Interviewer: What surface of the target does this antibody Fv cover?

Designer: Mainly a pair of strands and their adjoining loops near the N-terminus of a bacterial DUF3127 domain-containing protein, with a little of the C-terminal tail. All structures and binding effects discussed here are computed, not measured.

Interviewer: The target sequence is: MEINGKIVELLPVKSGQSANGEWRKQEYILETDGQYPKKICFMAWGDKIDQFNIKQGETVEVSVDLESREYNGRWYTDVKAWKVSRDGATSESSHSYDGQDYTDQQRPNIDSLDNDVIPF

The starting Fv is: VH: EVKLVESGGGLVKPGGSLKLSCAASGFTFSDNSMSWIRQTPEKRLEWVATILASGSIMYYPDSVKGRFTISKDNARNTLYLQMSSLRSGDTALYYCTRSPKVDGQIDVWGQGTTVTVSS VL: DVLMTQTPLSLPVSLGDQASISCRSSQSLLDDYGDNLLEWYLQKPGQSPKLLIYKASNRASGVPDRFSGSGSGTDFTLKISRVEAEDLGVYYCFQNLFIPRTFGSGTKLEIK

Co-folded model of the target and the binder:
Amino acid sequence: MEINGKIVELLPVKSGQSANGEWRKQEYILETDGQYPKKICFMAWGDKIDQFNIKQGETVEVSVDLESREYNGRWYTDVKAWKVSRDGATSESSHSYDGQDYTDQQRPNIDSLDNDVIPF
Amino acid sequence: EVKLVESGGGLVKPGGSLKLSCAASGFTFSDNSMSWIRQTPEKRLEWVATILASGSIMYYPDSVKGRFTISKDNARNTLYLQMSSLRSGDTALYYCTRSPKVDGQIDVWGQGTTVTVSS
Amino acid sequence: DVLMTQTPLSLPVSLGDQASISCRSSQSLLDDYGDNLLEWYLQKPGQSPKLLIYKASNRASGVPDRFSGSGSGTDFTLKISRVEAEDLGVYYCFQNLFIPRTFGSGTKLEIK
């Protein structure tokens, strides 16, 4: 499933420790094209944060998996990115970080399973 | 007894370099995340760097990114902070700290080593 | 960066009084596992900081039960049921969810 639009906000990176090991996550706000734009919050886990290198203001196509979890009697749907594509020869695809992120010195850790729940 | 002992602090001029060390004992060093936290002359606490248990993943705030490098030597039970391009704002008491793999709270602090950056 | 606001900045008390210190974060500290990643530290005069409370309400090993933490999301409270002379110092809250990790500015507990 793909979503398309402009990245209007990068939310702060979260990290922590669990029984399954150390984890990190970043959320992004995408605004869709068209007459009635919608905002979609999606996330990247672990190394995907660095690999995708998403910058505010970019126009992207994001391939996502949907997964819901229950907490305190409510269901929350996670929009999990596994691929980011930037159109064409003109995108320049802002590969560098914008400097607010700590990821330029980060290495993959125990969450090396692609596109899946952090297994640790 | 869990123990963290910092060393390597001193007086340096702006633009200078300094390497801090932290000797750890009384726990399985390789199973623990470690951090440097500094206390400014104004008594504010600032997180400086974290290295995860494996030694392969490091986090920094923007204020030190590119200038400071945290590392750990699991064979020697020693944490390091390599500081370069030092500024007057880096003047602080630098604490070595431990976070256990589960829960992640900072449960042990050393006594600190003082870094003074002055002309 | 997540801003951590402590109130009051200075808290004079008499021995045996109850003390209450507030910490407010600019972002919810509730993680995906249902834990609030908020910690409290005490720095006694001339000493290093020491952990009192983690995950908002769990007392660290060796911390007396007169210390209790509460709160969720963005609002957190540390309470001391009966202040003793050894409780003097500066109390810091700390968020352990967001990068960069951030501390509150501190609350000085004074006996008077």
């Amino acid at each position: 499933m793909e979503i398309n639009g402009k990245i209007v906000e990068l939310l702060p990176v979260k990290s922590g420790q669990s029984a399954n090991g150390e984890w990190r996550k970043q959320e992004y706000i995408l605004e869709t094209d068209g007459q009635y734009p919608k905002k979609i919050c999606f996330m990247a886990w672990g190394d995907k944060i660095d690999q995708f290198n998403i910058k505010q203001g970019e126009t992207v196509e994001v391939s996502v998996d949907l997964e819901s979890r229950e907490y305190n009697g409510r269901w929350y749907t996670d929009v999990k990115a596994w691929k980011v594509s930037r159109d064409g020869a003109t995108s320049e695809s802002s590969h560098s970080y914008d400097g607010q992120d700590y990821t330029d010195q980060q290495r993959p850790n125990i969450d090396s399973l692609d596109n899946d729940v952090i297994p640790f | 007894e869990v123990k963290l002992v910092e060393s390597g602090g001193g007086l340096v001029k702006p633009g200078g370099s300094l390497k801090l060390s932290c000797a750890a004992s009384g726990f399985t060093f390789s199973d623990n995340s470690m951090s440097w936290i500094r206390q400014t002359p104004e008594k504010r606490l600032e997180w400086v760097a974290t290295i995860l248990a494996s030694g392969s993943i490091m986090y920094y705030p923007d204020s030190v990114k590119g200038r400071f490098t945290i590392s750990k030597d699991n064979a020697r039970n020693t944490l390091y902070l390599q500081m370069s391009s030092l500024r007057s704002g880096d003047t602080a008491l630098y604490y070595c700290t431990r976070s256990p793999k589960v829960d992640g709270q900072i449960d042990v602090w050393g006594q600190g080593t003082t870094v003074t950056v002055s002309s | 960066d997540v801003l951590m606001t402590q109130t009051p900045l200075s808290l004079p008390v008499s021995l045996g009084d109850q003390a209450s210190i507030s910490c407010r974060s600019s972002q919810s500290l509730l993680d995906d596992y249902g834990d609030n990643l908020l910690e409290w530290y005490l720095q006694k005069p001339g000493q290093s900081p020491k952990l009192l409370i983690y995950k908002a309400s769990n007392r660290a090993s060796g911390v007396p039960d007169r210390f209790s933490g509460s709160g969720s999301g963005t609002d957190f409270t540390l309470k001391i049921s009966r202040v003793e002379a050894e409780d003097l110092g500066v109390y810091y809250c700390f968020q352990n969810l967001f990068i960069p990790r951030t501390f509150g500015s501190g609350t000085k507990l004074e006996i008077k």

How do they meet?

Designer: Numbering runs sequentially along each chain, and antibody residues carry VH or VL. VL L97 and VL I99 form backbone hydrogen bonds with target S15 and V13, respectively, and VL D32 makes a salt bridge with target K25. VH sits over target E22 and R24.

Interviewer: Take VH V102T, in CDR-H3, where the valine only grazes target Q17. What happens?

Designer: Predicted affinity increases, and this mutant becomes the incumbent, the design that further replacements build on. The threonine lightly touches target Q17, S18 and A19, while VL F98 loses its contact with target P12. A hydroxyl may suit this polar edge, though such faint contacts explain little.

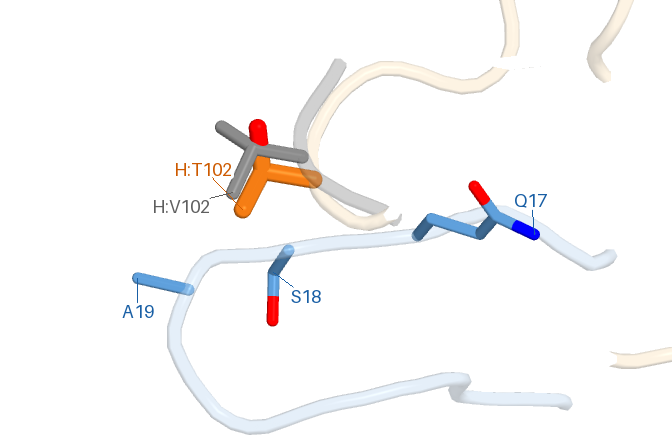
VH V102T near target Q17, S18 and A19, with the old binder laid onto the new pose, the old side chain gray, the new one orange and target residues blue. Dashes in these pictures mark polar contacts in a single prediction; the text follows the consensus of the predictions, so the two can differ.

Interviewer: VL L30, in CDR-L1, rests against target V117. What about VL L30V?

Designer: Predicted affinity is lower, so the leucine stays. The valine finds no lasting contact and the pose shifts, with VL D31 leaving target W23 and VL F98 regaining target P12. The shorter side chain probably cannot reach the hydrophobic end of the tail.

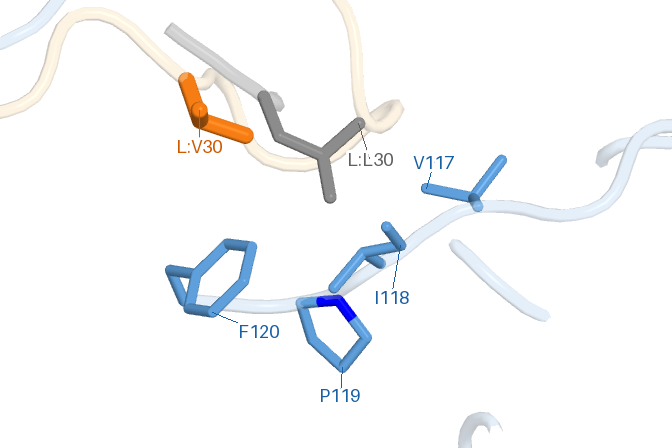
VL L30V with target V117, I118, P119 and F120.

Interviewer: VH Y59 in CDR-H2 brushes target R24, and VH D103 in CDR-H3 brushes target Q17. How does VH Y59F + D103G fare?

Designer: Predicted affinity decreases sharply, and the incumbent stands. The mutant has no reliable pose, so contacts cannot tell us why. Losing the tyrosine hydroxyl could matter, as could loosening the loop with glycine, but the effects cannot be separated.

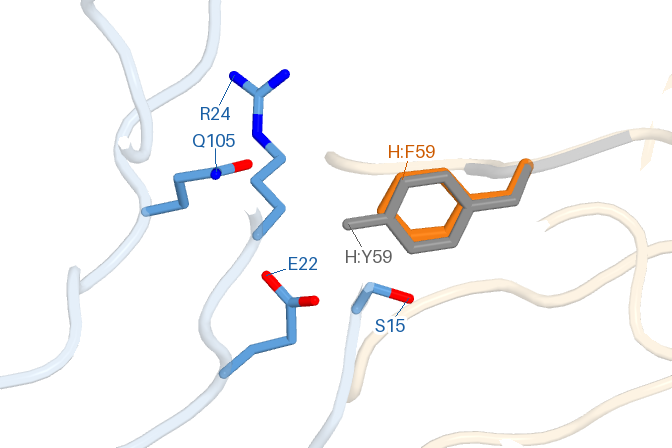
VH Y59F, laid onto the earlier design's pose, with target S15, E22, R24 and Q105.

Interviewer: In CDR-L1, VL Y33 lies against target W23 and P108. What does VL Y33K do?

Designer: It lowers predicted affinity and is dropped. Again the binder cannot be placed with confidence. An aromatic ring may fit against tryptophan and proline better than a flexible lysine does in this particular design, but that is tentative.

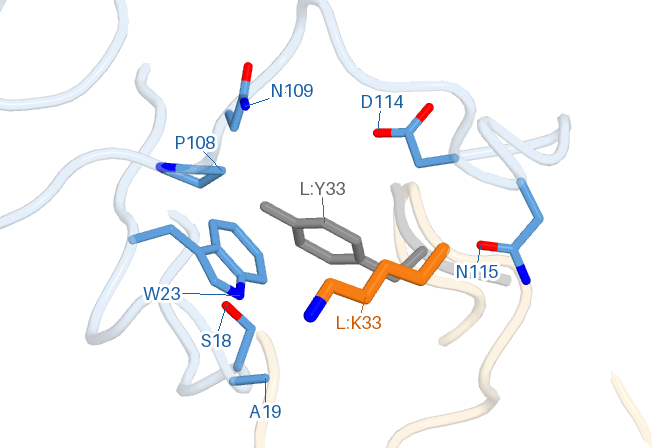
VL Y33K, laid onto the earlier design's pose, with target residues including W23, P108 and D114.

Interviewer: VH L52, in CDR-H2, packs against target E22. And with VH L52F?

Designer: Predicted affinity is much higher, making this the new incumbent. The phenylalanine contacts both target E22 and R24, and VH Y59 gains a hydrogen bond to that arginine. The flat ring plausibly spans the aliphatic stems of these charged side chains and helps hold the arginine in place.

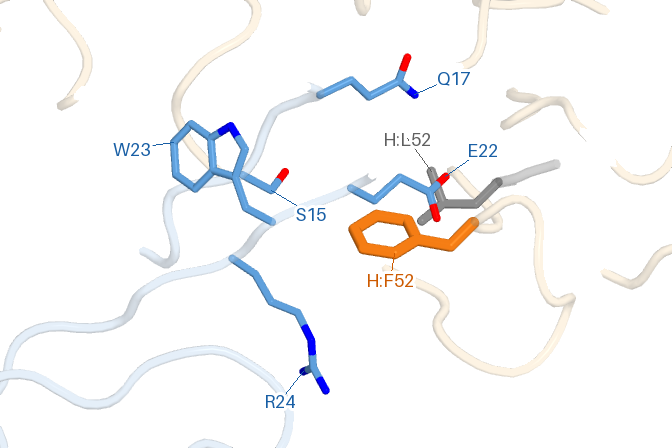
VH L52F with target S15, Q17, E22, W23 and R24.

Interviewer: VL Y33 now rests on target W23. What comes of VL Y33E?

Designer: A large decrease in predicted affinity, so the tyrosine is kept. The glutamate has no stable partner. VL D31 loses target W23, and VH F52 and VH I57 both lose target R24, although VH S54 gains hydrogen bonds to target E22. The target's tail is rich in aspartates, so added negative charge may be repelled and disturb the wider interface.

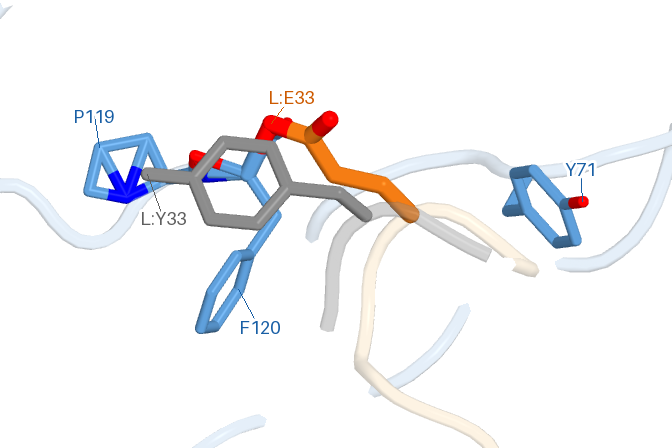
VL Y33E, with the old binder laid onto the new pose, beside target Y71, P119 and F120.

Interviewer: VH F52 covers target E22 and R24. What is the effect of VH F52W?

Designer: Predicted affinity decreases, and phenylalanine remains. The tryptophan keeps both partners and adds target W23, but the pose moves. I infer that the larger ring fits only by displacing the binder, so touching more of the target need not help.

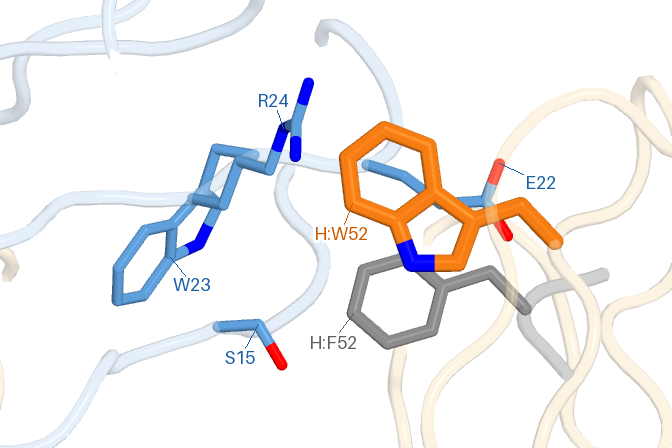
VH F52W with target S15, E22, W23 and R24.

Interviewer: Consider VH I57V + P100D. The CDR-H2 isoleucine leans on target R24, and the CDR-H3 proline skims target Q17.

Designer: This mutant has higher predicted affinity, and both replacements enter the incumbent. The valine still meets target R24, the aspartate still skims target Q17, and VH S33 gains a hydrogen bond to target E22. A smaller side chain or a loop freed of proline might let VH settle better, but neither replacement can take the credit alone.

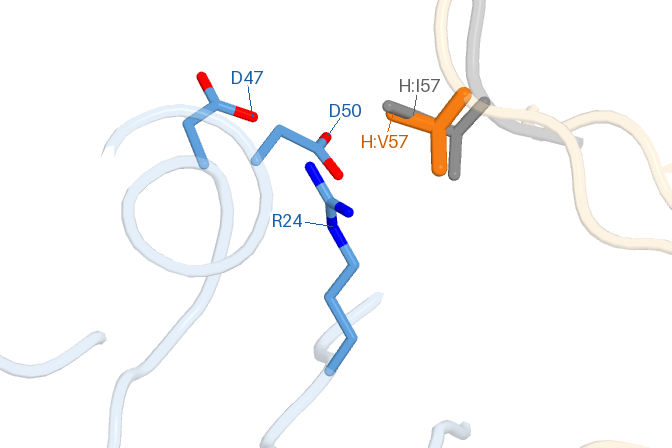
VH I57V with target R24, D47 and D50.

Interviewer: In this incumbent, VL Y33 still lies on target W23. How does VL Y33K behave here?

Designer: Predicted affinity is about the same, and the incumbent keeps its tyrosine. The lysine grazes target I110 and V117, and VL D31 loses target W23. Since the same replacement was unfavorable earlier, the ring's value seems to depend on the rest of the interface. Lysine may be easier than glutamate to accommodate near the acidic tail, though their backgrounds differ.

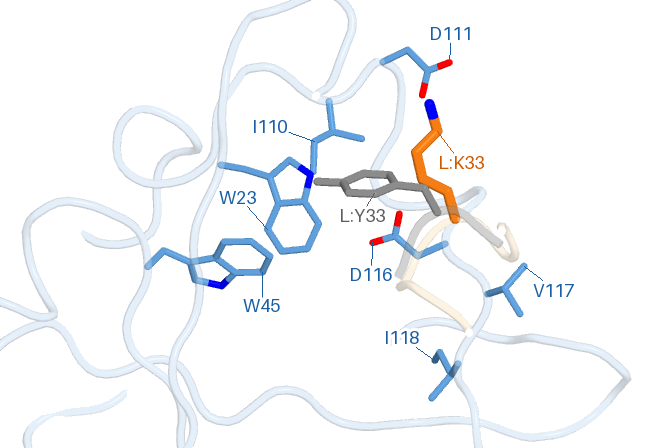
VL Y33K with target residues including W23, I110, D116 and V117.

Interviewer: What about VH F52I + VL F98E? The VH ring contacts target E22 and R24, and the VL ring, in CDR-L3, contacts target P12 and K14.

Designer: Predicted affinity is far lower, and neither is adopted. The isoleucine retains only target E22, and the glutamate only target P12, forming no salt bridge with target K14. The pose shifts, and VH Y59 loses target V13 and R24, hydrogen bond included. Lost aromatic packing is a likely cause, but each position's share is unknown.

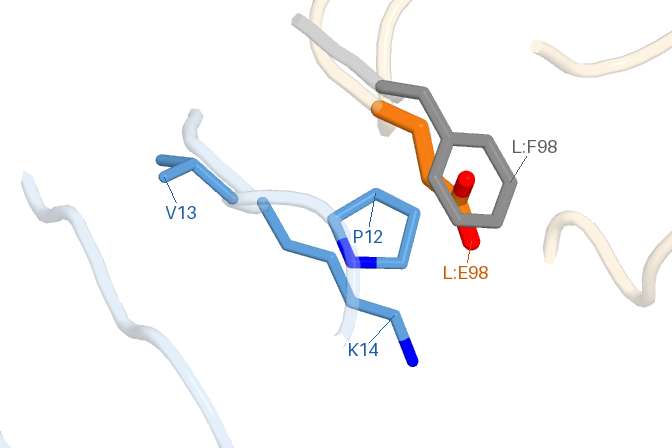
VL F98E with target P12, V13 and K14.

Interviewer: VH D100 has only a glancing contact with target Q17. What does VH D100S give?

Designer: Essentially unchanged predicted affinity, so the aspartate stays. Serine touches target Q17 just as lightly. That suggests the earlier gain from the paired replacements does not depend on a negative charge here.

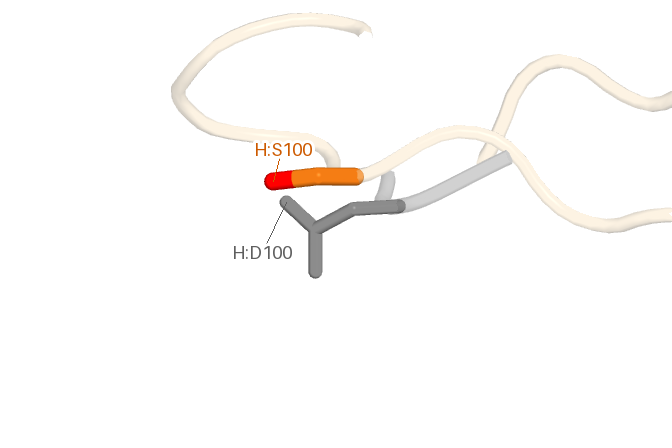
VH D100S, with no target residue close enough to be drawn.

Interviewer: VL G34, in CDR-L1, has no consistent target contact. How about VL G34S?

Designer: Predicted affinity hardly moves, and the glycine is retained. The serine just reaches target Y71. There appears to be room for a small side chain, but little for it to grip.

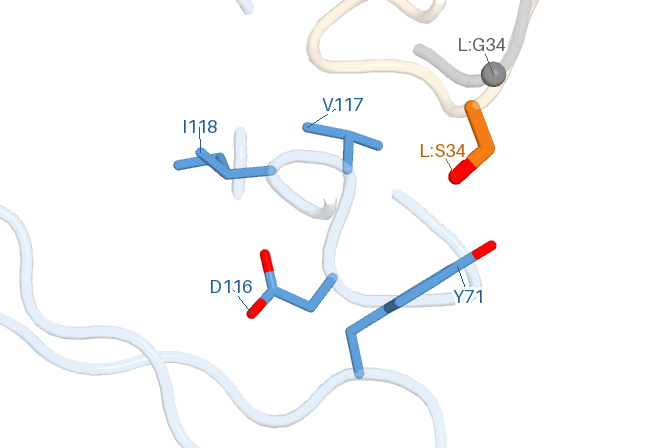
VL G34S with target Y71, D116, V117 and I118.

Interviewer: VH T102 sits at the fringe of target Q17 and S18. What happens with VH T102Q?

Designer: The mutant is about level with the incumbent in predicted affinity, so threonine remains. Glutamine brushes target Q17, S18 and A19. With threonine ahead of valine and glutamine comparable to threonine, polarity may count for more than shape here.

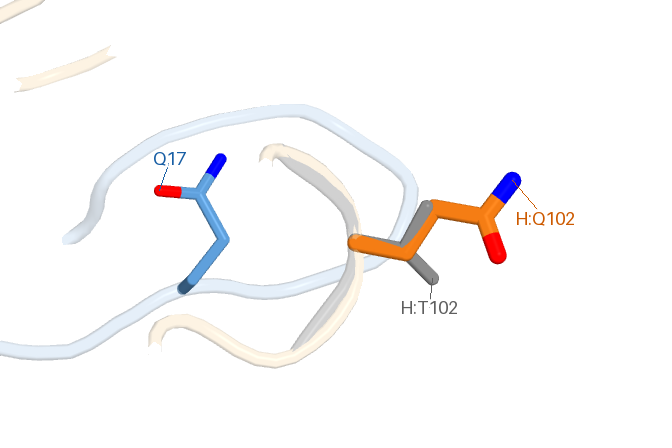
VH T102Q, with the old binder laid onto the new pose, beside target Q17.

Interviewer: And VH D103S, where the aspartate just reaches target Q17?

Designer: Predicted affinity holds steady, and the incumbent is unchanged. Serine makes the same faint contact, so the charge looks dispensable. The drop with VH Y59F + D103G therefore more likely reflects the missing hydroxyl, the glycine or both.

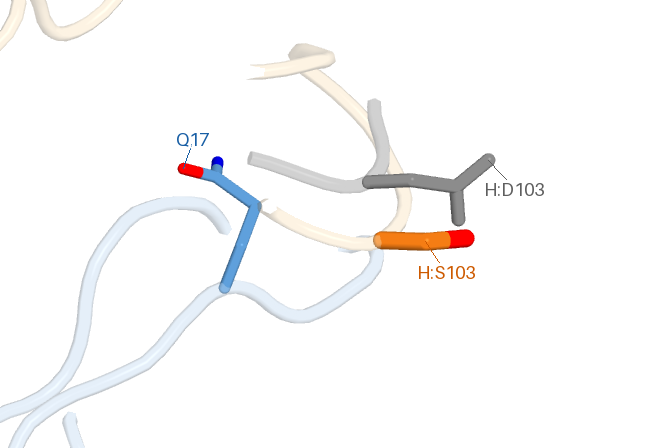
VH D103S with target Q17.

Interviewer: Which design comes out best overall?

Designer: The one carrying VH L52F + I57V + P100D + V102T, with VL unchanged. Its predicted affinity is much higher than the starting design's, and its interface is modelled with confidence.

Its sequence is: VH: EVKLVESGGGLVKPGGSLKLSCAASGFTFSDNSMSWIRQTPEKRLEWVATIFASGSVMYYPDSVKGRFTISKDNARNTLYLQMSSLRSGDTALYYCTRSDKTDGQIDVWGQGTTVTVSS VL: DVLMTQTPLSLPVSLGDQASISCRSSQSLLDDYGDNLLEWYLQKPGQSPKLLIYKASNRASGVPDRFSGSGSGTDFTLKISRVEAEDLGVYYCFQNLFIPRTFGSGTKLEIK

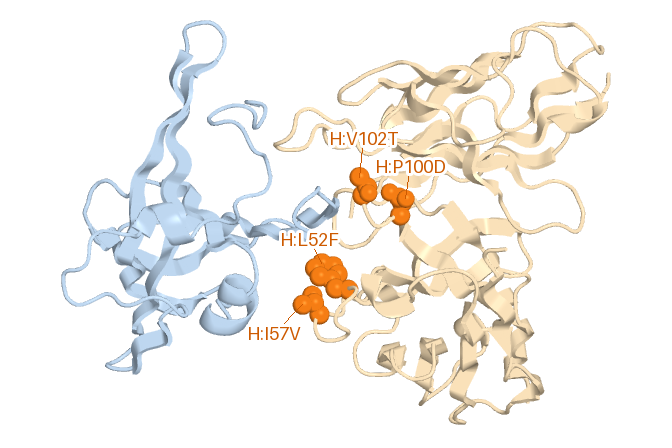
The whole final complex, with the target pale blue, the binder pale orange and the side chains that differ from the start as orange spheres.

Interviewer: So what does this target want from a binder?

Designer: The predictions favor a snug fit around target E22 and R24. At VH 52, phenylalanine does better than leucine or tryptophan. Beside it, VH V57 and VH Y59 pack against the arginine, with the tyrosine also hydrogen bonding to it, while VH S33 and the backbone of VH A53 hydrogen bond to the glutamate.

In the model, VL holds target P12 through S15 using backbone hydrogen bonds from VL L97 and VL I99, the ring of VL F98, and hydrogen bonds from VL R101. VL D31, VL Y33 and VL L97 lie against target W23, and VL D32 pairs with target K25. CDR-H3 bonds to target Q17 through the backbone of VH K101 and is more permissive: a polar residue is favored at VH 102, and serine serves about as well as aspartate at VH 100 or VH 103.

The predictions argue against shortening VL L30, enlarging the ring at VH 52 or placing glutamate at VL 33, where lysine is tolerated in only one of two backgrounds. They also strongly disfavor VH Y59F + D103G and VH F52I + VL F98E, each judged as a pair.